The target, a DUF6933 domain-containing protein from Rubricoccaceae: MRGRLAPGPPPEVGSLGTWYANVVPLPYPGRSVVLFMAADAMLSVVAPGRSLGTTLPVFQHRVPRLLHRLGLPEAWAEAKARDLADIHIARAGAETLDRRVLGTMNDAAVQIRYDAEAAGAFERLDLDAVEDGLADVPLGALGYSSPAETVVRVARGERSGEERSGG

The starting binder, a 113-residue nanobody: DVQLVESGGGLVQPGGSLRLSCAASESFFRPRAMAWYRQGPGEQRELVAVITITGRTEYADSVKGRFTISRDNAKNMVYLLMSNLRPEDTAVYYCNRGRRGPWGQGTQVTVSS

The predicted pose of the binder on its target:
């Protein structure tokens, strides 16, 4: 029995939360990315492609790389990468998706398309820079912190509030 | 390389109004949300207001209902309309597209009797 997409579990304390995905068409013929956004931190990863199935492995690889670029400890980033091995990506249902997440994903999609237009060609689009830029935006949903600041605070709270092995 | 210039500050009495402007280069302005920050003497820079690419706005609690952020994407301009100003609003005001530099020189707002 293959699991269906869940309507979105409750946010977990000290986690990145549920990941949501949406396809973002780029201003190039036949090109898209899938935008993945963590609900609690509003952290974004983008992967080239048009479907969840083809982009999921890229997403799983890119999450720990983004966390490393944000300066998080390698042990913490690898722990979060392991959490992704059994991940269920939620699709929005009106009764389960925070409207702040929907608005933030829409803004991110617009920003991605502008970055793509500025790059001028898919081969020149720097996905690391796109992800870093999205991570730096202060958001009201995060109490005017950025996704980057929020993830750092989560990582520090887990390390300072618990006797964590490995990290 | 100059990417943004803040202007419109000045001396104003309590209860007064000012409109701040931020002129940004096209490359700096796109593709980001824009925000206003302020920094009083000896204080850390704090977020005042944010406006997203799509026009959604958020405000710090201390200014909500008194300040309005807006943007003109065709002119690469961001504005902060400040009403019912208080002495606590005295600060240098900065605009930016996030929390990391580069920063402009800012524009001084002084609210005094």
């Amino acid at each position: 029995m293959r699991g269906r997409l869940a309507p979105g579990p409750p946010p977990e304390v000290g986690s990145l939360g549920t990941w949501y995905a949406n396809v973002v068409p780029l201003p190039y013929p036949g090109r898209s990315v899938v935008l993945f956004m963590a609900a609690d931190a509003m952290l974004s990863v983008v992967a080239p492609g048009r479907s969840l199935g083809t982009t999921l492995p890229v997403f799983q690889h890119r999450v720990p790389r983004l966390l490393h670029r944000l300066g998080l400890p390698e042990a913490w980033a690898e722990a979060k990468a392991r959490d992704l091995a059994d991940i269920h990506i939620a699709r929005a249902g009106a009764e389960t998706l925070d409207r702040r997440v929907l608005g933030t994903m829409n803004d991110a999609a617009v920003q991605i398309r502008y970055d793509a237009e500025a790059a001028g060609a898919f081969e020149r689009l720097d996905l690391d820079a796109v992800e870093d830029g999205l991570a730096d935006v202060p958001l009201g949903a995060l109490g005017y912190s950025s996704p980057a600041e929020t993830v750092v605070r989560v990582a520090r709270g887990e390390r300072s509030g618990e006797e964590r092995s490995g990290g | 390389d100059v990417q943004l210039v803040e202007s419109g500050g000045g001396l104003v009495q309590p209860g007064g109004s000012l409109r701040l402007s931020c002129a940004a280069s096209e490359s700096f302005f796109r593709p980001r949300a824009m925000a206003w920050y302020r920094q009083g003497p000896g204080e850390q820079r704090e977020l005042v207001a944010v406006i997203t690419i799509t026009g959604r706005t958020e405000y710090a609690d201390s200014v909500k209902g008194r300040f309005t952020i807006s943007r003109d994407n065709a002119k690469n301009m961001v504005y902060l309309l400040m009403s019912n100003l208080r002495p606590e609003d005295t600060a240098v005001y900065y605009c930016n597209r996030g929390r990391r530099g580069p920063w402009g020189q800012g524009t001084q707002v002084t609210v005094s009797s």

The site had a helical part, with the target's acidic Asp107, Asp115, Asp136 and Glu149 alongside Val110, Gln111 and Tyr114, and a loop carrying Pro138 and Tyr144. The nanobody met three of those acids with arginines, pairing Arg32 with Asp115, Arg56 with Asp107 and Arg99 with Glu149. Its Ile53 rested against Val110 and Tyr114, and its framework Leu47 against Tyr144. Residues are numbered sequentially along each chain, without an antibody numbering scheme. Every structure and every effect on binding described here was computed, not measured.

Round 1 assessed T54Y, and the variant was predicted to bind less strongly than the incumbent, the best design so far, which was then the starting nanobody. Thr54, in CDR2, had sat against the target's Asp107 and hydrogen-bonded to it. With tyrosine there, the binder could not be placed reliably. Tyrosine also has a hydroxyl, but carries it at the end of a large ring, probably too far out to make the same bond.

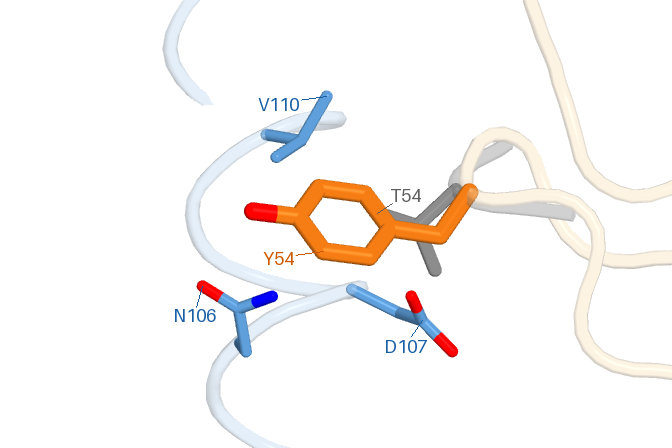
T54Y laid onto the earlier design's pose, with the old side chain in gray, the new one in orange and the target's Asn106, Asp107 and Val110 in blue. These views use one predicted model apiece and draw its polar contacts as dashes; a bond that most other predictions lack is treated as absent in the text.

When round 2 introduced R30G into CDR1, predicted binding weakened. Arg30 had only grazed the target's Tyr114, yet the glycine variant had no well-defined binding position. So faint a contact explains little, though losing a positive charge near an acidic surface may have mattered.

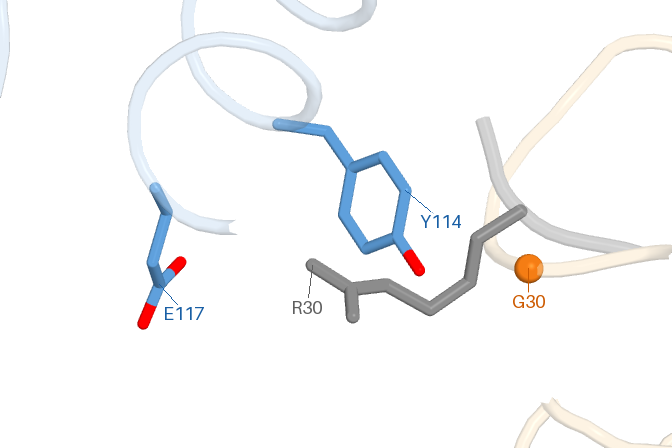
R30G with the target's Tyr114 and Glu117.

For P31F, in round 3, predicted affinity fell below the incumbent's. Pro31, also in CDR1, had lain against the target's Tyr114, and phenylalanine left the complex uncertain. Two aromatic rings can pair well, but only with enough room, which this spot may have lacked.

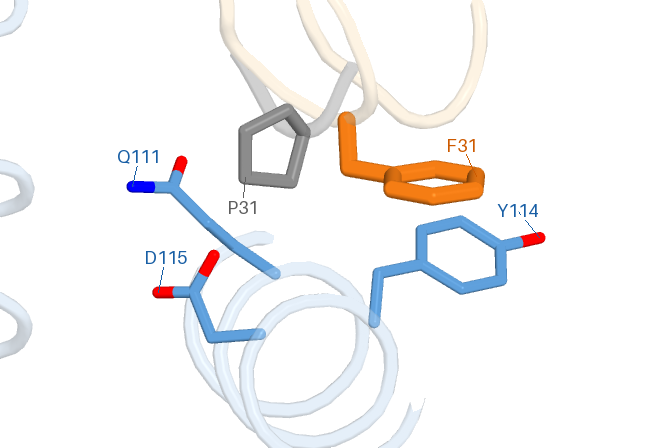
P31F with the target's Gln111, Tyr114 and Asp115.

Round 4 built Y59V from the incumbent, and the modelled binding was neither stronger nor weaker. Tyr59, in CDR2, had hydrogen-bonded to the target's Tyr144 through its backbone, and valine kept that bond, which suggests the ring was dispensable. The binder's Ala33 also picked up a contact with the target's Val137, but the substitution was not kept.

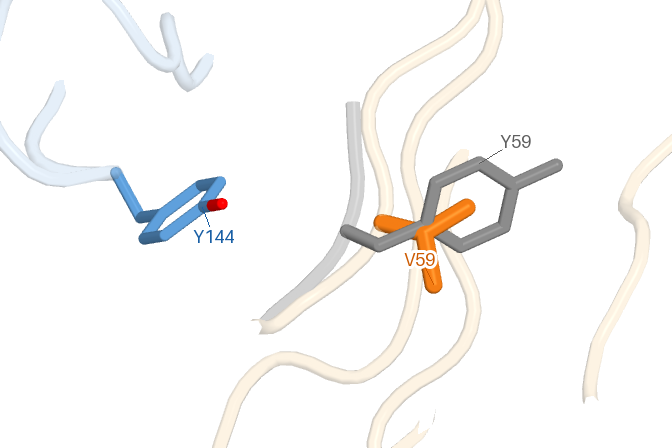
Y59V with the target's Tyr144.

Round 5 tested G98Y and R100K together, and the variant was predicted to bind less strongly. In CDR3, Gly98 had brushed the target's Asp136 and Pro138, while Arg100 had leaned on Asp136. Afterward, no dependable arrangement emerged. Replacing glycine with a ring is more drastic than exchanging two positive residues, but the effects could not be separated.

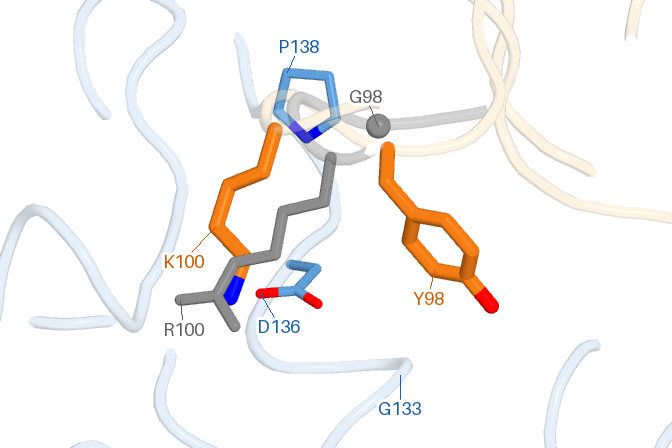
G98Y and R100K with the target's Gly133, Asp136 and Pro138.

With T54S and G98D introduced in round 6, computed binding weakened. Serine kept the hydroxyl that Thr54 had offered the target's Asp107 but lacked its methyl group, while aspartate at 98 put a negative charge near the target's Asp136. Lost packing or charge repulsion could have contributed, but the binder's placement was too uncertain to tell.

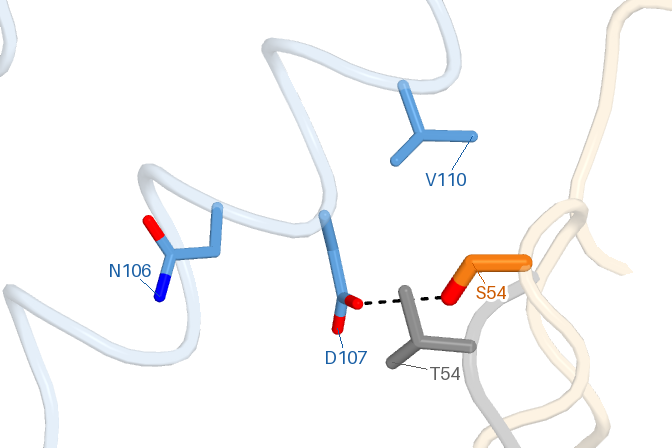
T54S with the target's Asn106, Asp107 and Val110.

The result for P31N with Y59M, in round 7, was lower predicted affinity. Neither Pro31's contact with the target's Tyr114 nor residue 59's backbone bond to Tyr144 could be traced in the poorly defined complex. Since position 59 had already tolerated valine, the polar asparagine at 31 was the likelier cause, though neither substitution was tested alone.

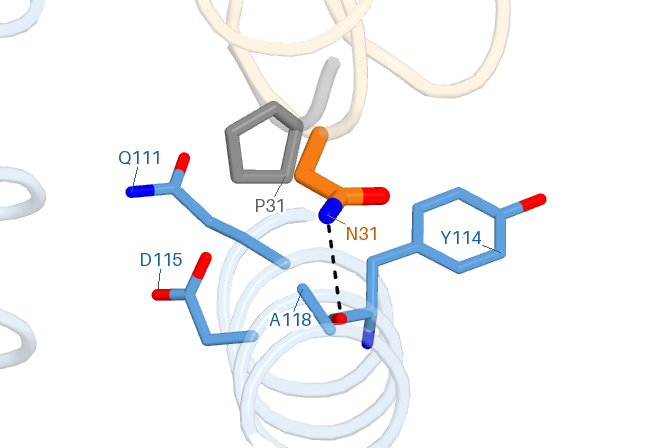
P31N with the target's Gln111, Tyr114, Asp115 and Ala118.

Round 8 built P31M and I53F into the incumbent, giving the weaker binder by prediction. Both original residues had touched the target's Tyr114, and Ile53, in CDR2, also reached Val110. The variant found no convincing fit, perhaps because two larger side chains crowded the same stretch of helix.

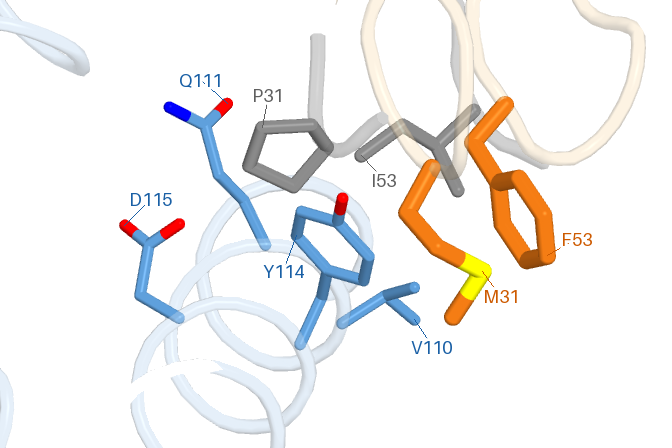
P31M and I53F with the target's Val110, Gln111, Tyr114 and Asp115.

Round 9 examined R32L, and the variant was expected to bind less strongly than the incumbent. Arg32, in CDR1, had lain along the target's Gln111 and formed a salt bridge with Asp115. Leucine can mimic part of arginine's hydrocarbon stem but has none of its charge, a plausible reason why the binder no longer settled into a clear position.

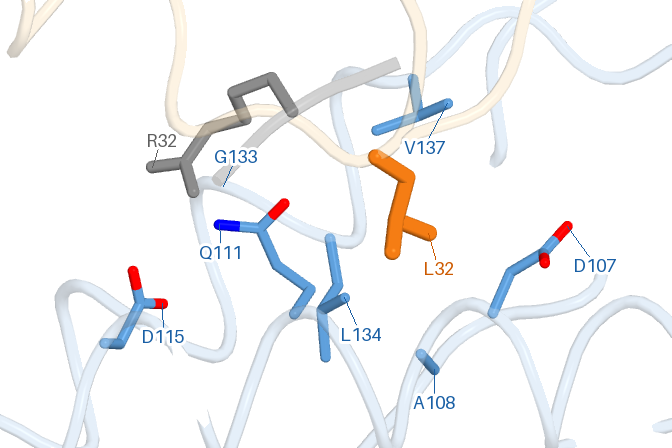
R32L among target residues including Asp107, Gln111, Asp115 and Val137.

When P31F and G101E were introduced in round 10, predicted binding declined. Gly101, in CDR3, had made no lasting contact with the target, and the variant's own contacts could not be read reliably. Phenylalanine at 31, beside the target's Tyr114, had already fared worse alone, so this round said little about the glutamate.

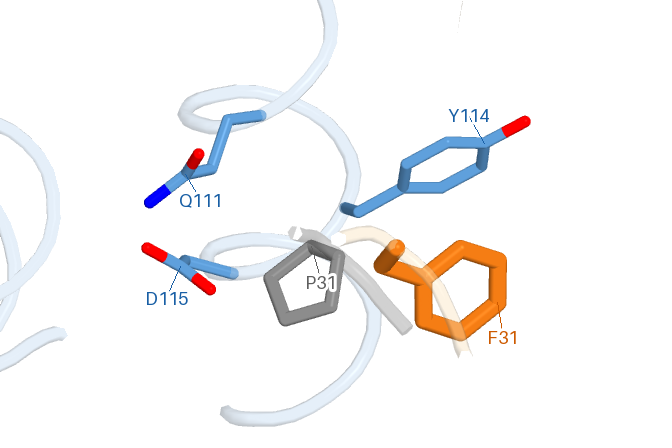
P31F near the target's Gln111, Tyr114 and Asp115.

For P31G with R100K, in round 11, predicted affinity rose far above the incumbent's, and both substitutions were carried forward. Gly31 only skimmed the target's Gln111 and Tyr114, while Lys100 rested on Asp136 as arginine had. Elsewhere, the binder's Arg99 gained a backbone hydrogen bond to Asp136, and its Ile53 lost contact with Tyr114.

Glycine may have freed CDR1 from proline's rigid backbone, or the slimmer lysine may have let CDR3 sit closer. Neither substitution was made alone, so the credit belongs to the pair. R100K had also been part of the losing pair in round 5, a reminder that a combined result can hide what each member does.

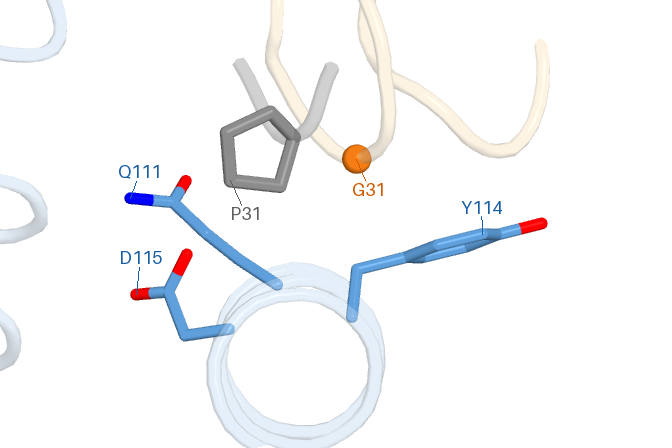
P31G with the target's Gln111, Tyr114 and Asp115.

Round 12 built G31L and K100R into the new incumbent, and the variant was modelled as the far weaker binder. Gly31's light touch on the target's helix and Lys100's contact with Asp136 gave way to an ill-defined complex. Bulk at 31 was a plausible cause, but the return to arginine at 100 may have shared the blame.

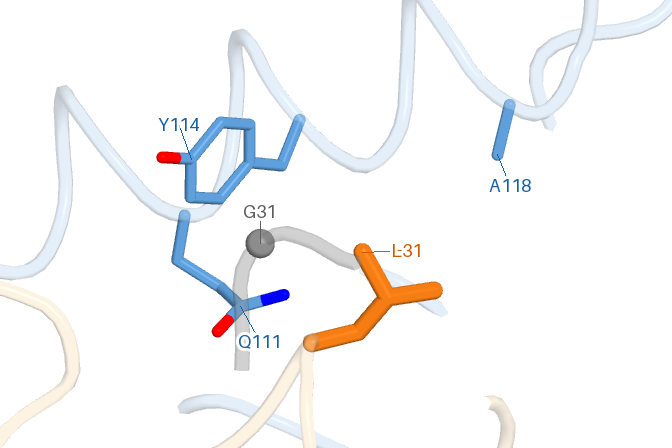
G31L with the target's Gln111, Tyr114 and Ala118.

Round 13 assessed V50L, and the variant was predicted to bind far more strongly, becoming the incumbent. Val50, in CDR2, had sat snugly against the target's Pro138, whereas leucine made only glancing contact with Pro138 and Tyr144. The gains appeared at other binder residues. Glu58 left the target's Gly140 to lie against Tyr144 and hydrogen-bond to it, and Arg99 formed a backbone-to-backbone hydrogen bond with Asp136.

Meanwhile, the target's Asp107 lost its packing with the binder's Thr52 and its hydrogen bond from Thr54. The longer side chain seems to have shifted how the nanobody sat, trading some grip on that helix for a better fit at Asp136 and the target's loop.

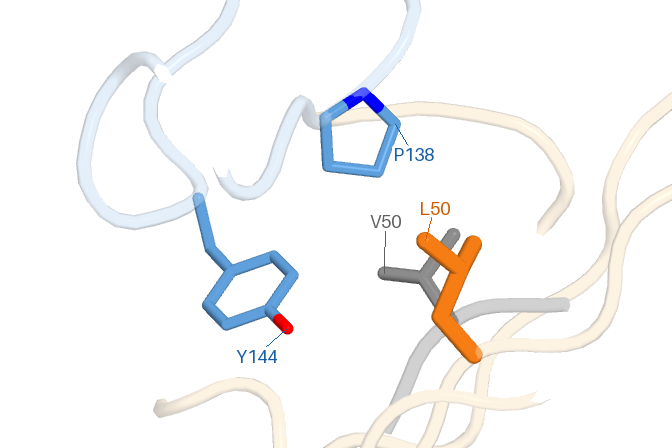
V50L with the target's Pro138 and Tyr144.

With Y59I introduced in round 14, predicted binding stayed about the same, and the incumbent stood. Tyr59 by then had only marginal contact with the target's Tyr144, and so did isoleucine. As with valine earlier, the identity of this side chain seemed to matter little.

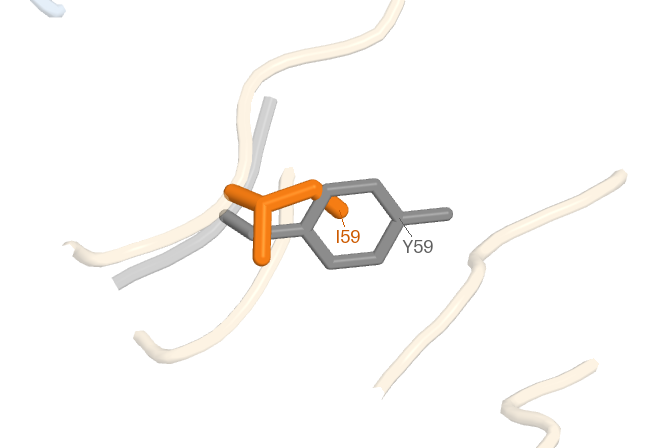
Y59I, with no target residue close enough to be drawn.

The result for G31M, in round 15, was a large drop in predicted affinity. Gly31 had been just within reach of the target's Gln111 and Tyr114, and with methionine the binder had no trustworthy placement. Because Lys100 stayed, this round isolated position 31. Even a flexible side chain was costly, suggesting that glycine's small size or backbone freedom was valuable.

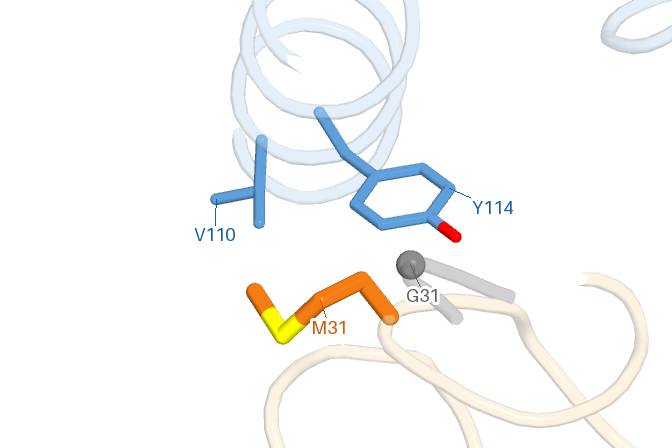
G31M with the target's Val110 and Tyr114.

Round 16 built E58D from the incumbent, and it was computed to be the weaker binder. Aspartate kept both of this CDR2 residue's interactions with the target's Tyr144, the hydrogen bond and the close packing, so the contacts did not explain the loss. A side chain one carbon shorter may have made them with poorer geometry.

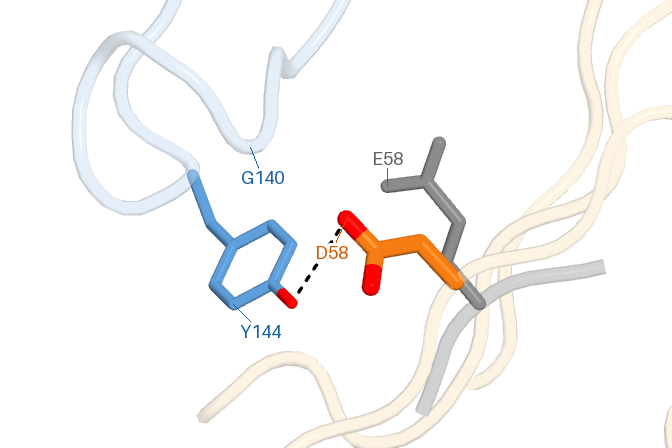
E58D with the target's Gly140 and Tyr144.

The best design overall carried P31G, V50L and R100K, and was predicted to bind far more strongly than the start: DVQLVESGGGLVQPGGSLRLSCAASESFFRGRAMAWYRQGPGEQRELVALITITGRTEYADSVKGRFTISRDNAKNMVYLLMSNLRPEDTAVYYCNRGRKGPWGQGTQVTVSS

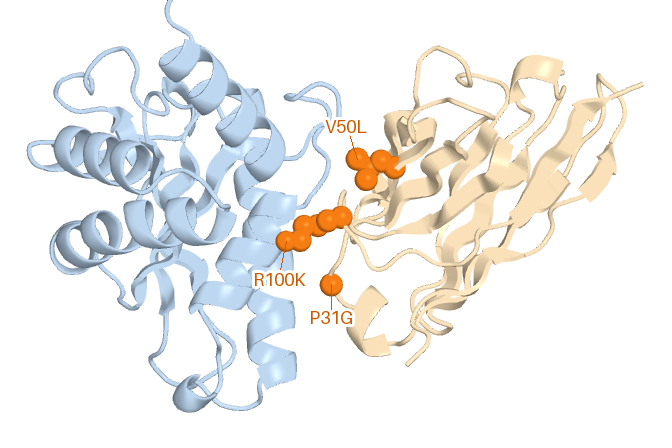
The final complex, with the target in pale blue, the binder in pale orange and the side chains that differ from the start as orange spheres.

Against this target, the predictions favored positive side chains facing the acids. In the final model, the binder's Arg30, Arg32, Arg56 and Arg99 formed salt bridges with the target's Glu117, Asp115, Asp107 and Glu149, respectively. Arg99 also reached Pro138, Ser146 and the backbone of Tyr144, and both it and Lys100 held Asp136 through backbone hydrogen bonds.

They also favored medium-sized hydrophobic residues on the binder: Ile53 against the target's Val110 and, once again, Tyr114, Leu47 against Pro138 and Tyr144, and leucine over valine at 50. Glutamate served Tyr144 better than aspartate at 58, glycine did best at 31 in the company of Lys100, and position 59 tolerated valine or isoleucine. The changes to avoid, by these predictions, were bulk at 31, tyrosine at 54 and the loss of Arg30 or Arg32. Enlarging Ile53 or Gly98 also looked unpromising, though those substitutions were only ever tried alongside others.